The binder covers a mostly helical surface of a four helix bundle protein from Bacteroidota, where a stretch near the N terminus lies beside the C-terminal helix. Nonpolar and aromatic side chains share this surface with charges of both signs.

Target sequence: MAKVERFEDLKIYQQAISIAIDIYKMFAEGNVKIDYGTRDQMQRAAMSISNNIAEGFEYDNNADFIRFLKYAKGSAGELRNQLYVLKELKMIDDAYYQNKYDELIQLSRQLAAFSKYLKNRQPNNN

The starting design is a 74-residue minibinder: EKLAGELFKTYKEAYEEAKKAVESGDKKELKALYDRSLSLEEEAWGPFEAMIIGDKEEQKDALEKLKEKAEKEQ

Folding the sequences together gives this model.
Amino acid sequence: MAKVERFEDLKIYQQAISIAIDIYKMFAEGNVKIDYGTRDQMQRAAMSISNNIAEGFEYDNNADFIRFLKYAKGSAGELRNQLYVLKELKMIDDAYYQNKYDELIQLSRQLAAFSKYLKNRQPNNN
Amino acid sequence: EKLAGELFKTYKEAYEEAKKAVESGDKKELKALYDRSLSLEEEAWGPFEAMIIGDKEEQKDALEKLKEKAEKEQ
């Protein structure tokens, strides 16, 4: 039997989960004091990255996967924007902001690269 | 994390390492090779991701993409 593939093994998924955990810890550890609505919105954006990767994978076809990878990329951009606001409000320091910025940019590029690969892939079996 | 072979020097090297990991079924090695592939052109990243989660046919297709890049690199 062929090895069962799982979205948990994807590097883009693991990176999205790591980022989401960092965002949850950022708020849970009391480092950032902001209204619940903003906290909830940021945590949802962070979770949406991995949720979209997982959902797209589970549809088990490239067209759906590509579409949901695009949604995941959008959520990464949304979170990157929200982190910029927190940095400008001086609620997170520049080093933390730059680290998350770099991780999100890299993840966005990886999502785009994988999407392009899936879009250009041609099955050998007809 | 970036312990062994942090950078691939050529697509031939990347192809040979990937083929070996696919043949052995070493998923941990495939994940490490993905991290190394980030030093290559972005076009290489998708094939390495596919090799981690793909079945035999998907892995074969991904390896062929790397082989084509290695051949053009000559």

Every structure and binding effect described here is predicted by computation rather than measured. In each round a script edits the incumbent, the best binder so far, and the edits carry forward only if the variant outperforms it.

Round 1 changes G to Y at position 25, K to Q at 31, P to W at 47 and A to Y at 50. Binder G25 has no stable contact, K31 touches target K11 and forms a salt bridge with target D9, and P47 and A50 rest against target Y117. Predicted binding is essentially unchanged, and the incumbent stays. Y50 reaches target F114, Y117, L118 and R121, W47 keeps target Y117, Y25 meets target A2, and Q31 hydrogen-bonds to the target D9 backbone. The added contacts bring no net gain, possibly because the edits offset one another.

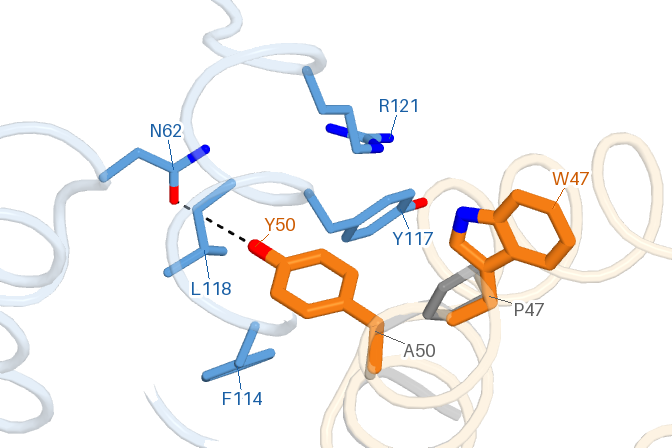
A to Y at position 50 and P to W at 47, with old side chains gray, new ones orange and target residues, including F114, Y117, L118 and R121, blue. The close-ups each come from a single predicted structure, whose polar contacts are dashed; a bond that most other predictions lack is treated as absent in the text.

Round 2 changes A to S at position 4, L to S at 38, E to K at 58 and K to Y at 65. Binder A4 is off the interface, L38 touches target Q110, E58 lies against target R121 and near the like-charged E5, and K65 grazes target Y117. The variant outperforms in silico and becomes the incumbent. K58 forms a salt bridge with target E5, Y65 lies against target Y117 and R121, and the unedited E43 pairs with target K116, while neither serine makes lasting contact. Relieved repulsion and aromatic packing are plausible causes, though no edit is isolated.

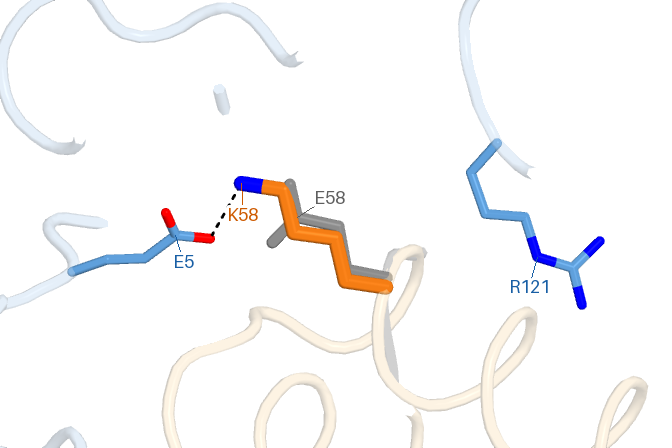
E to K at position 58, with target E5 and R121.

Round 3 changes D to F at position 35 and A to L at 62. Binder D35 forms a salt bridge with target K11, and the A62 backbone hydrogen-bonds to target Y117. Predicted binding is sharply reduced, and both edits are dropped. The variant cannot be placed reliably on the target. A lost charge pair or crowding by the larger leucine could be responsible.

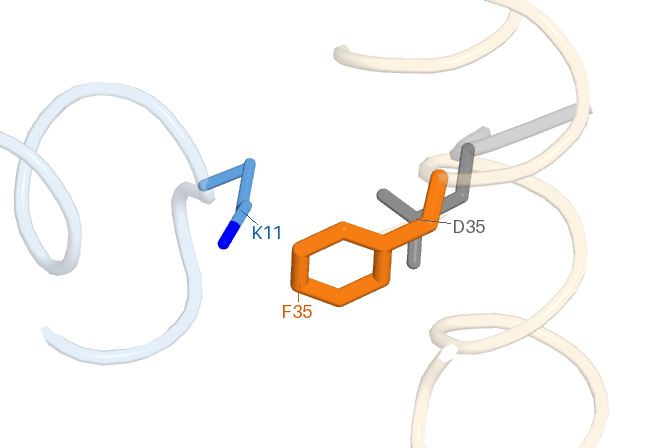
D to F at position 35, with target K11.

Round 4 changes E to D at position 42, where the glutamate lies against target R109 in a salt bridge. The edit is predicted to improve binding and is kept. Aspartate makes the same contacts, so they do not explain the gain. Its shorter side chain may give up less freedom on pairing.

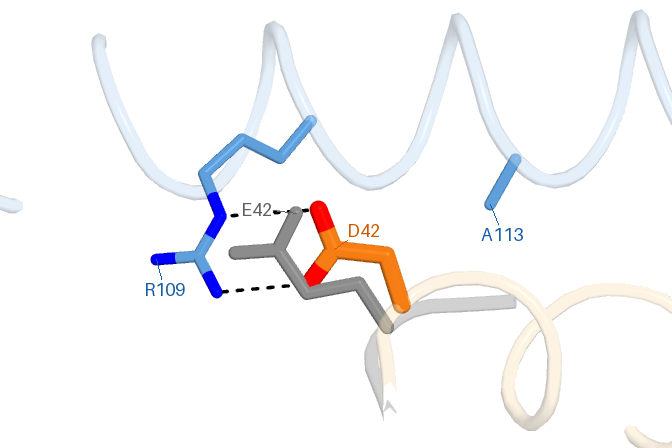
E to D at position 42, with target R109 and A113.

Round 5 changes D to Y at position 42, replacing the new partner of target R109. The variant underperforms badly in silico, so D42 stays. No dependable binding mode emerges. Since both acids pair with the arginine, the likely cause is loss of the negative charge, perhaps compounded by the bulky ring.

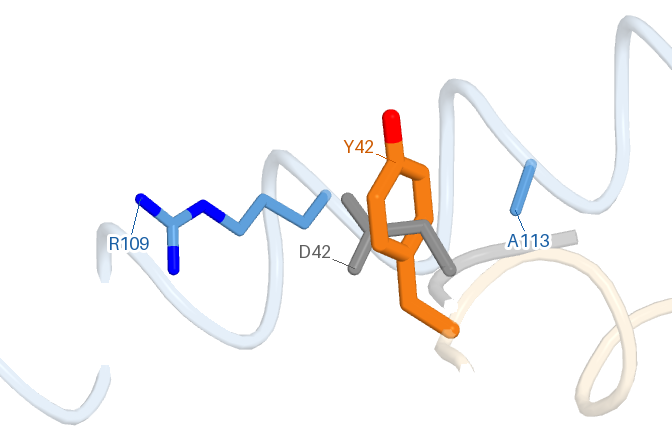
D to Y at position 42, with target R109 and A113.

Round 6 changes Y to V at position 34. The tyrosine contacts target K11 and Q110 and hydrogen-bonds to the latter. Predicted binding is greatly reduced, and the edit is discarded. Valine touches only target K11, and binder D42 loses its salt bridge to target R109. The tyrosine's reach and hydroxyl probably let it span the two target segments.

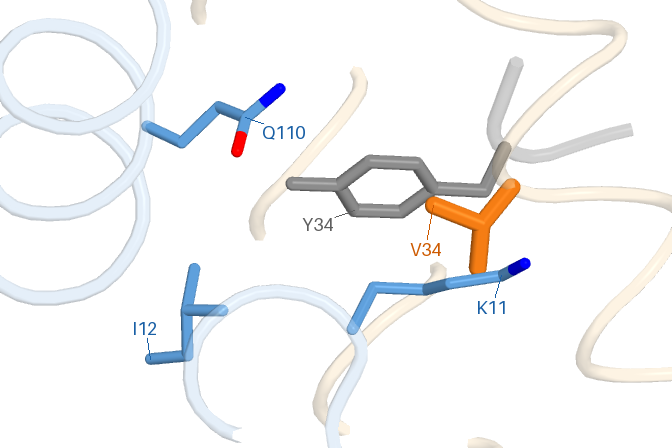
Y to V at position 34, with target K11, I12 and Q110.

Round 7 changes I to E at position 53 and D to H at 61. Binder I53 sits against target D9, L10 and F57, while D61 only brushes target Y117 and R121. Together the edits are predicted to impair binding severely, and neither is kept. The modelled placement is uncertain. An acid beside nonpolar residues and target D9 is a likely liability, although the histidine may contribute.

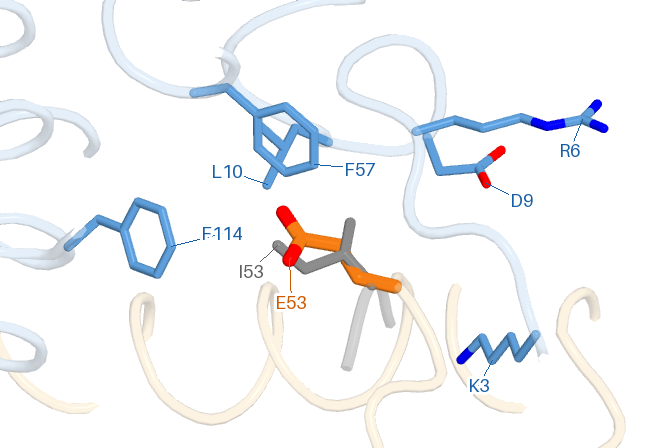
I to E at position 53, overlaid on the incumbent's pose, with target D9, L10 and F57.

Round 8 changes I to S at position 52, where isoleucine contacts target D9. Predicted binding is reduced, and I52 remains. Serine hydrogen-bonds to the target D9 backbone, but binder K31 loses its salt bridge to that residue and its contact with target K11. The new bond apparently does not repay the lost packing and charge pairing.

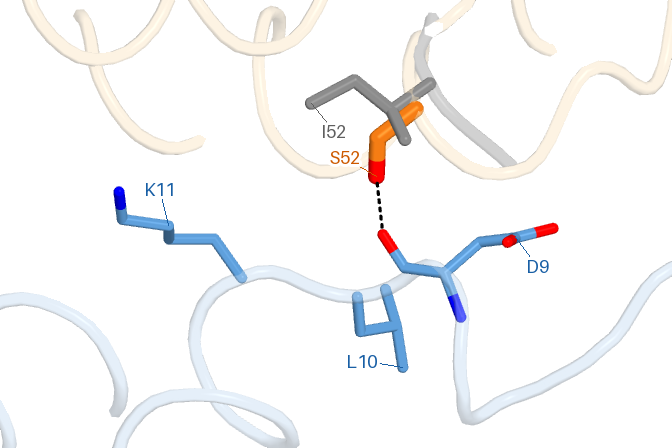
I to S at position 52, with target D9, L10 and K11.

Round 9 changes E to K at position 43, the salt-bridge partner of target K116. The variant underperforms by a wide margin in silico and is set aside. Its contacts cannot be assigned with confidence, but the charge reversal probably turns an attraction into repulsion between lysines.

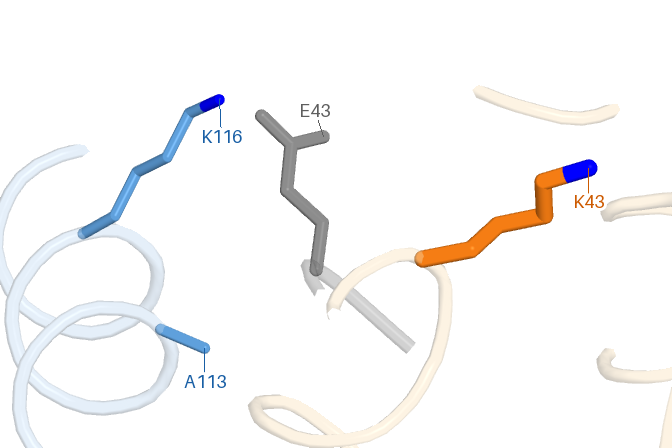
E to K at position 43, with target A113 and K116.

Round 10 changes Y to R at position 34, E to Y at 43, W to Q at 45 and E to Q at 68. Binder Y34 spans target K11 and Q110, and W45 covers target Q106, R109, Q110 and A113. Binder E43 and E68 pair with target K116 and R121, respectively. Predicted binding is much reduced, and the incumbent stands.

R34 touches target K11 and bonds to the D9 backbone, Y43 and Q45 hydrogen-bond to target K116 and Q110, respectively, and Q68 has no stable partner. Binder D42 also parts from target R109. The hydrogen bonds seem a poor exchange for salt bridges and broad aromatic packing, though no single edit can be blamed.

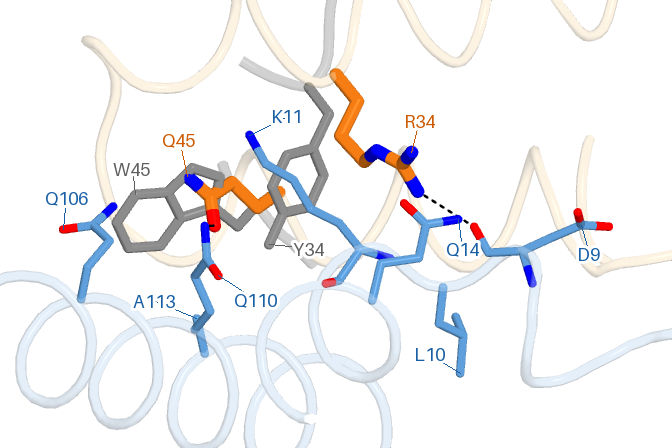
Y to R at position 34 and W to Q at 45, with target D9, K11, Q106, Q110 and A113.

Round 11 changes A to E at position 32 and M to L at 51, where neither original residue consistently touches the target. The pair is predicted to improve binding and carries forward. The new residues also stay off the target, but binder K27 gains contact with target D9, and binder I52 with target K11. The effect may be indirect, through the binder's own packing, and cannot be assigned to either edit.

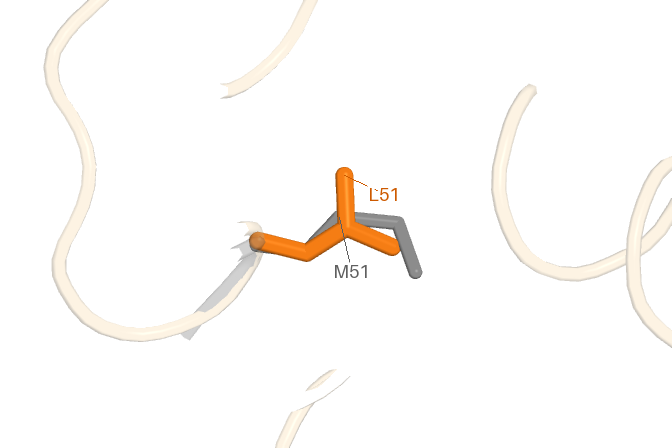
M to L at position 51, with no target residue near enough to draw.

Round 12 changes K to E at position 28, a helical site without a regular target partner. Predicted binding is about the same, so K28 is retained. Glutamate finds no partner either, which probably explains why this charge reversal is tolerated.

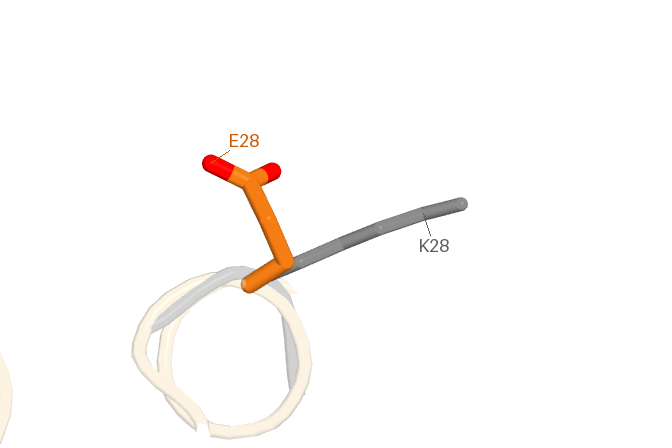
K to E at position 28, with no target residue in range.

Round 13 changes L to Y at position 3, a loop residue off the interface. The variant roughly matches the incumbent in silico and is not adopted. Tyrosine likewise stays clear of the target, and a new backbone hydrogen bond between binder D61 and target R121 brings no evident benefit.

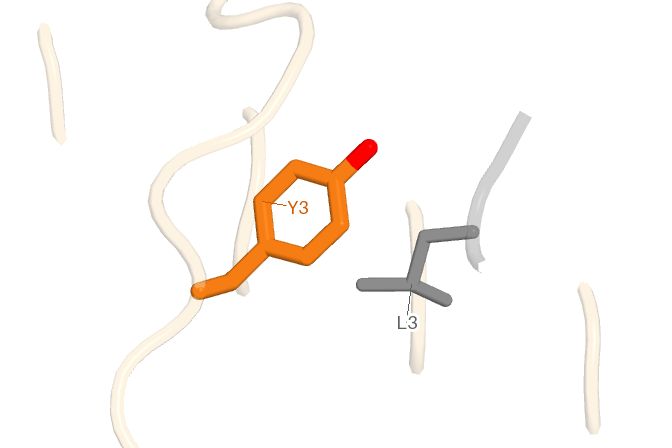
L to Y at position 3, with the old binder overlaid on the new pose and no target residue nearby.

Round 14 changes K to Y at position 27 and D to N at 42. The original residues form salt bridges with target D9 and R109, respectively. Predicted binding is steeply reduced, and both edits are rejected. No reliable complex is modelled. Each edit neutralizes one half of a charge pair, so either could account for the loss.

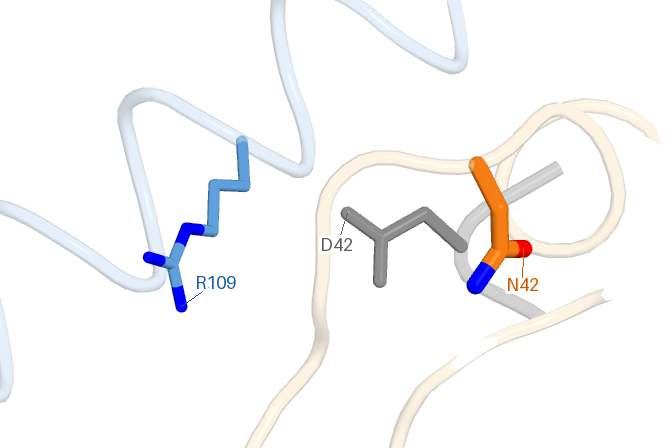
D to N at position 42, with target R109.

Round 15 changes K to R at position 27, P to R at 47, I to H at 52 and I to L at 53. Binder K27 pairs with target D9, P47 rests on target Y117, and the isoleucines together cover target D9, L10, K11 and F57. The set is predicted to impair binding heavily and is dropped. The binder's position is unresolved, leaving disrupted nonpolar packing as a possible but unconfirmed cause.

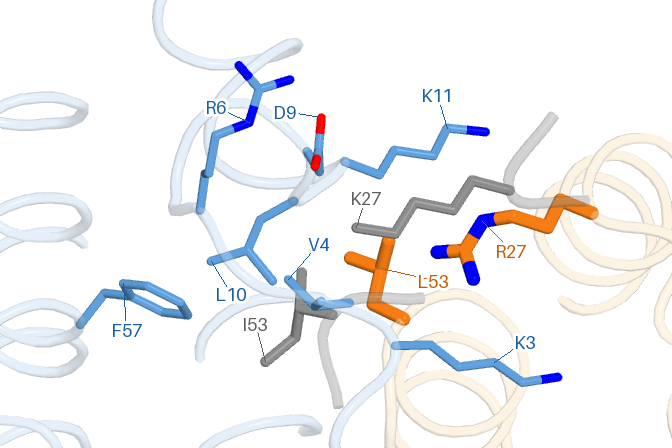
I to L at position 53 and K to R at 27, with target D9, L10, K11 and F57.

Round 16 changes K to Q at position 31, where lysine touches target D9 and K11 and forms a salt bridge with the former. Predicted binding is improved, and the variant becomes the incumbent. Glutamine hydrogen-bonds to the target D9 backbone and still lies against target K11, which may prefer a neutral neighbor to another lysine. The same edit appears in round 1, where its companions or the earlier background may mask the benefit.

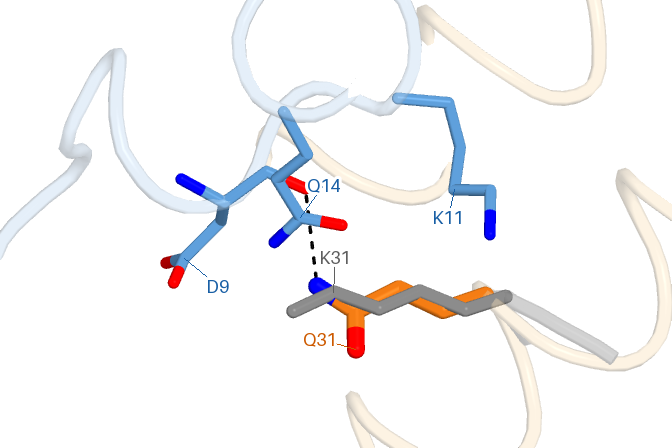
K to Q at position 31, with target D9, K11 and Q14.

Round 17 changes Q to W at position 31 and A to L at 62. Binder Q31 contacts target D9 and K11, and the A62 backbone bonds to target Y117. In silico the variant underperforms severely and is discarded. It has no trustworthy pose. Tryptophan may be too bulky to preserve the glutamine's bond, but L62 also features in round 3 and could explain both losses.

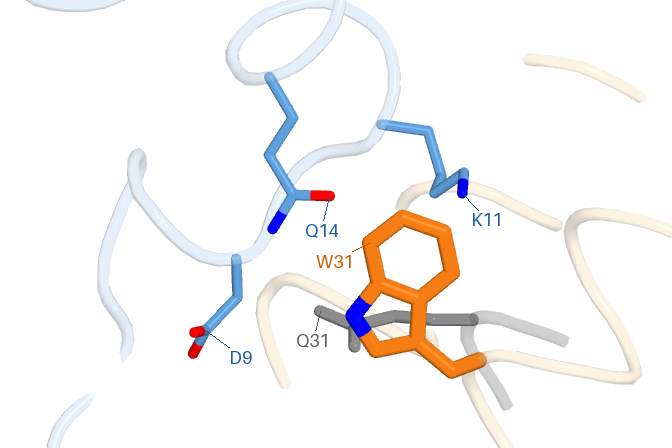
Q to W at position 31, overlaid on the incumbent's pose, with target D9, K11 and Q14.

Round 18 changes D to E at position 35, E to D at 49, K to E at 58 and Y to W at 65. Binder D35 pairs with target K11, while E49 touches target L10, K11 and F114 and hydrogen-bonds to the backbone of target K11 and I12. Binder K58 now only skims target E5 and Y117, and Y65 lies against target Y117 and R121.

Predicted binding is drastically reduced, and the incumbent holds. The new contacts are too uncertain to read. Aspartate at 49 may fall short of the target backbone, and E58 may restore repulsion with target E5, but the effects cannot be separated.

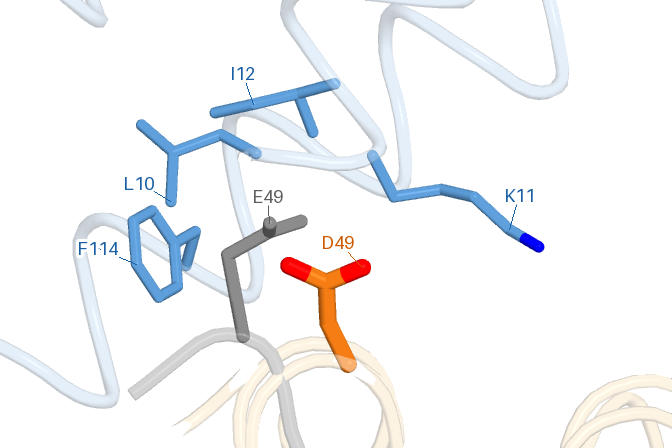
E to D at position 49, with target L10, K11, I12 and F114.

Round 19 changes W to Q at position 45, where the indole lies across target Q106, R109, Q110 and A113. The edit is predicted to impair binding greatly and is not kept. Glutamine makes only glancing contact with target Q110. This isolates one edit from round 10 and suggests that the target helix needs a broad, flat partner here.

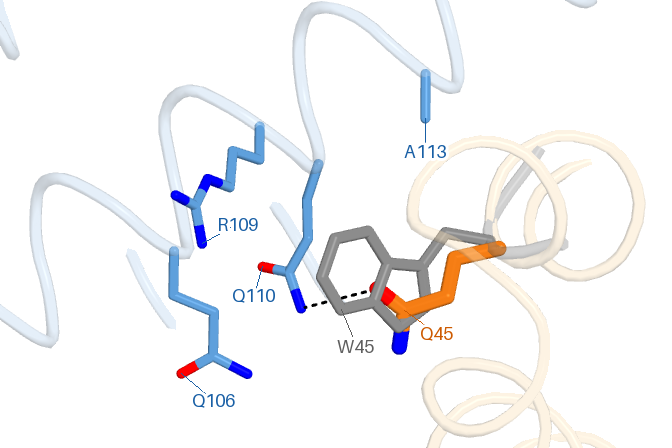
W to Q at position 45, with target Q106, R109, Q110 and A113.

The best design is the incumbent from round 16, which far outperforms the start in silico and has a confidently predicted interface. It carries S4, S38, K58 and Y65 from round 2, D42 from round 4, E32 and L51 from round 11, and Q31 from round 16.

Final sequence: EKLSGELFKTYKEAYEEAKKAVESGDKKELQELYDRSSSLEDEAWGPFEALIIGDKEKQKDALEYLKEKAEKEQ

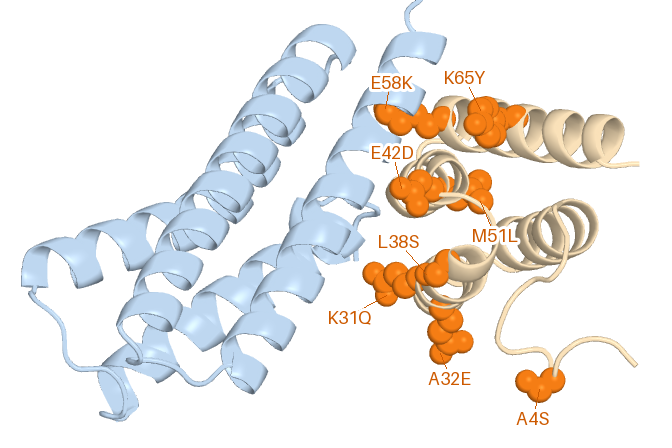
The final complex, with the target pale blue, the binder pale orange and side chains that differ from the start as orange spheres.

The predictions favor a binder that meets the target's C-terminal helix with aromatic rings and acids. Single edits give the clearest support: tryptophan at 45 across target Q106, R109, Q110 and A113, tyrosine at 34 between target K11 and Q110, an acid at 42 for target R109, preferably aspartate, and glutamate at 43 for target K116. Beside target D9 and K11, they favor glutamine over lysine at 31 and isoleucine over serine at 52.

Other preferences rest on modelled contacts and combined edits. These are lysine at 27 for target D9, aspartate at 35 for target K11, glutamate at 49 for the target K11 and I12 backbone, isoleucine at 53 against target L10 and F57, and alanine at 62 and tyrosine at 65 beside target Y117. The predictions argue against removing or reversing the acids that face target R109 and K116, shrinking the aromatic residues at 34 and 45, or making the interface isoleucines polar, even when the replacement adds a hydrogen bond.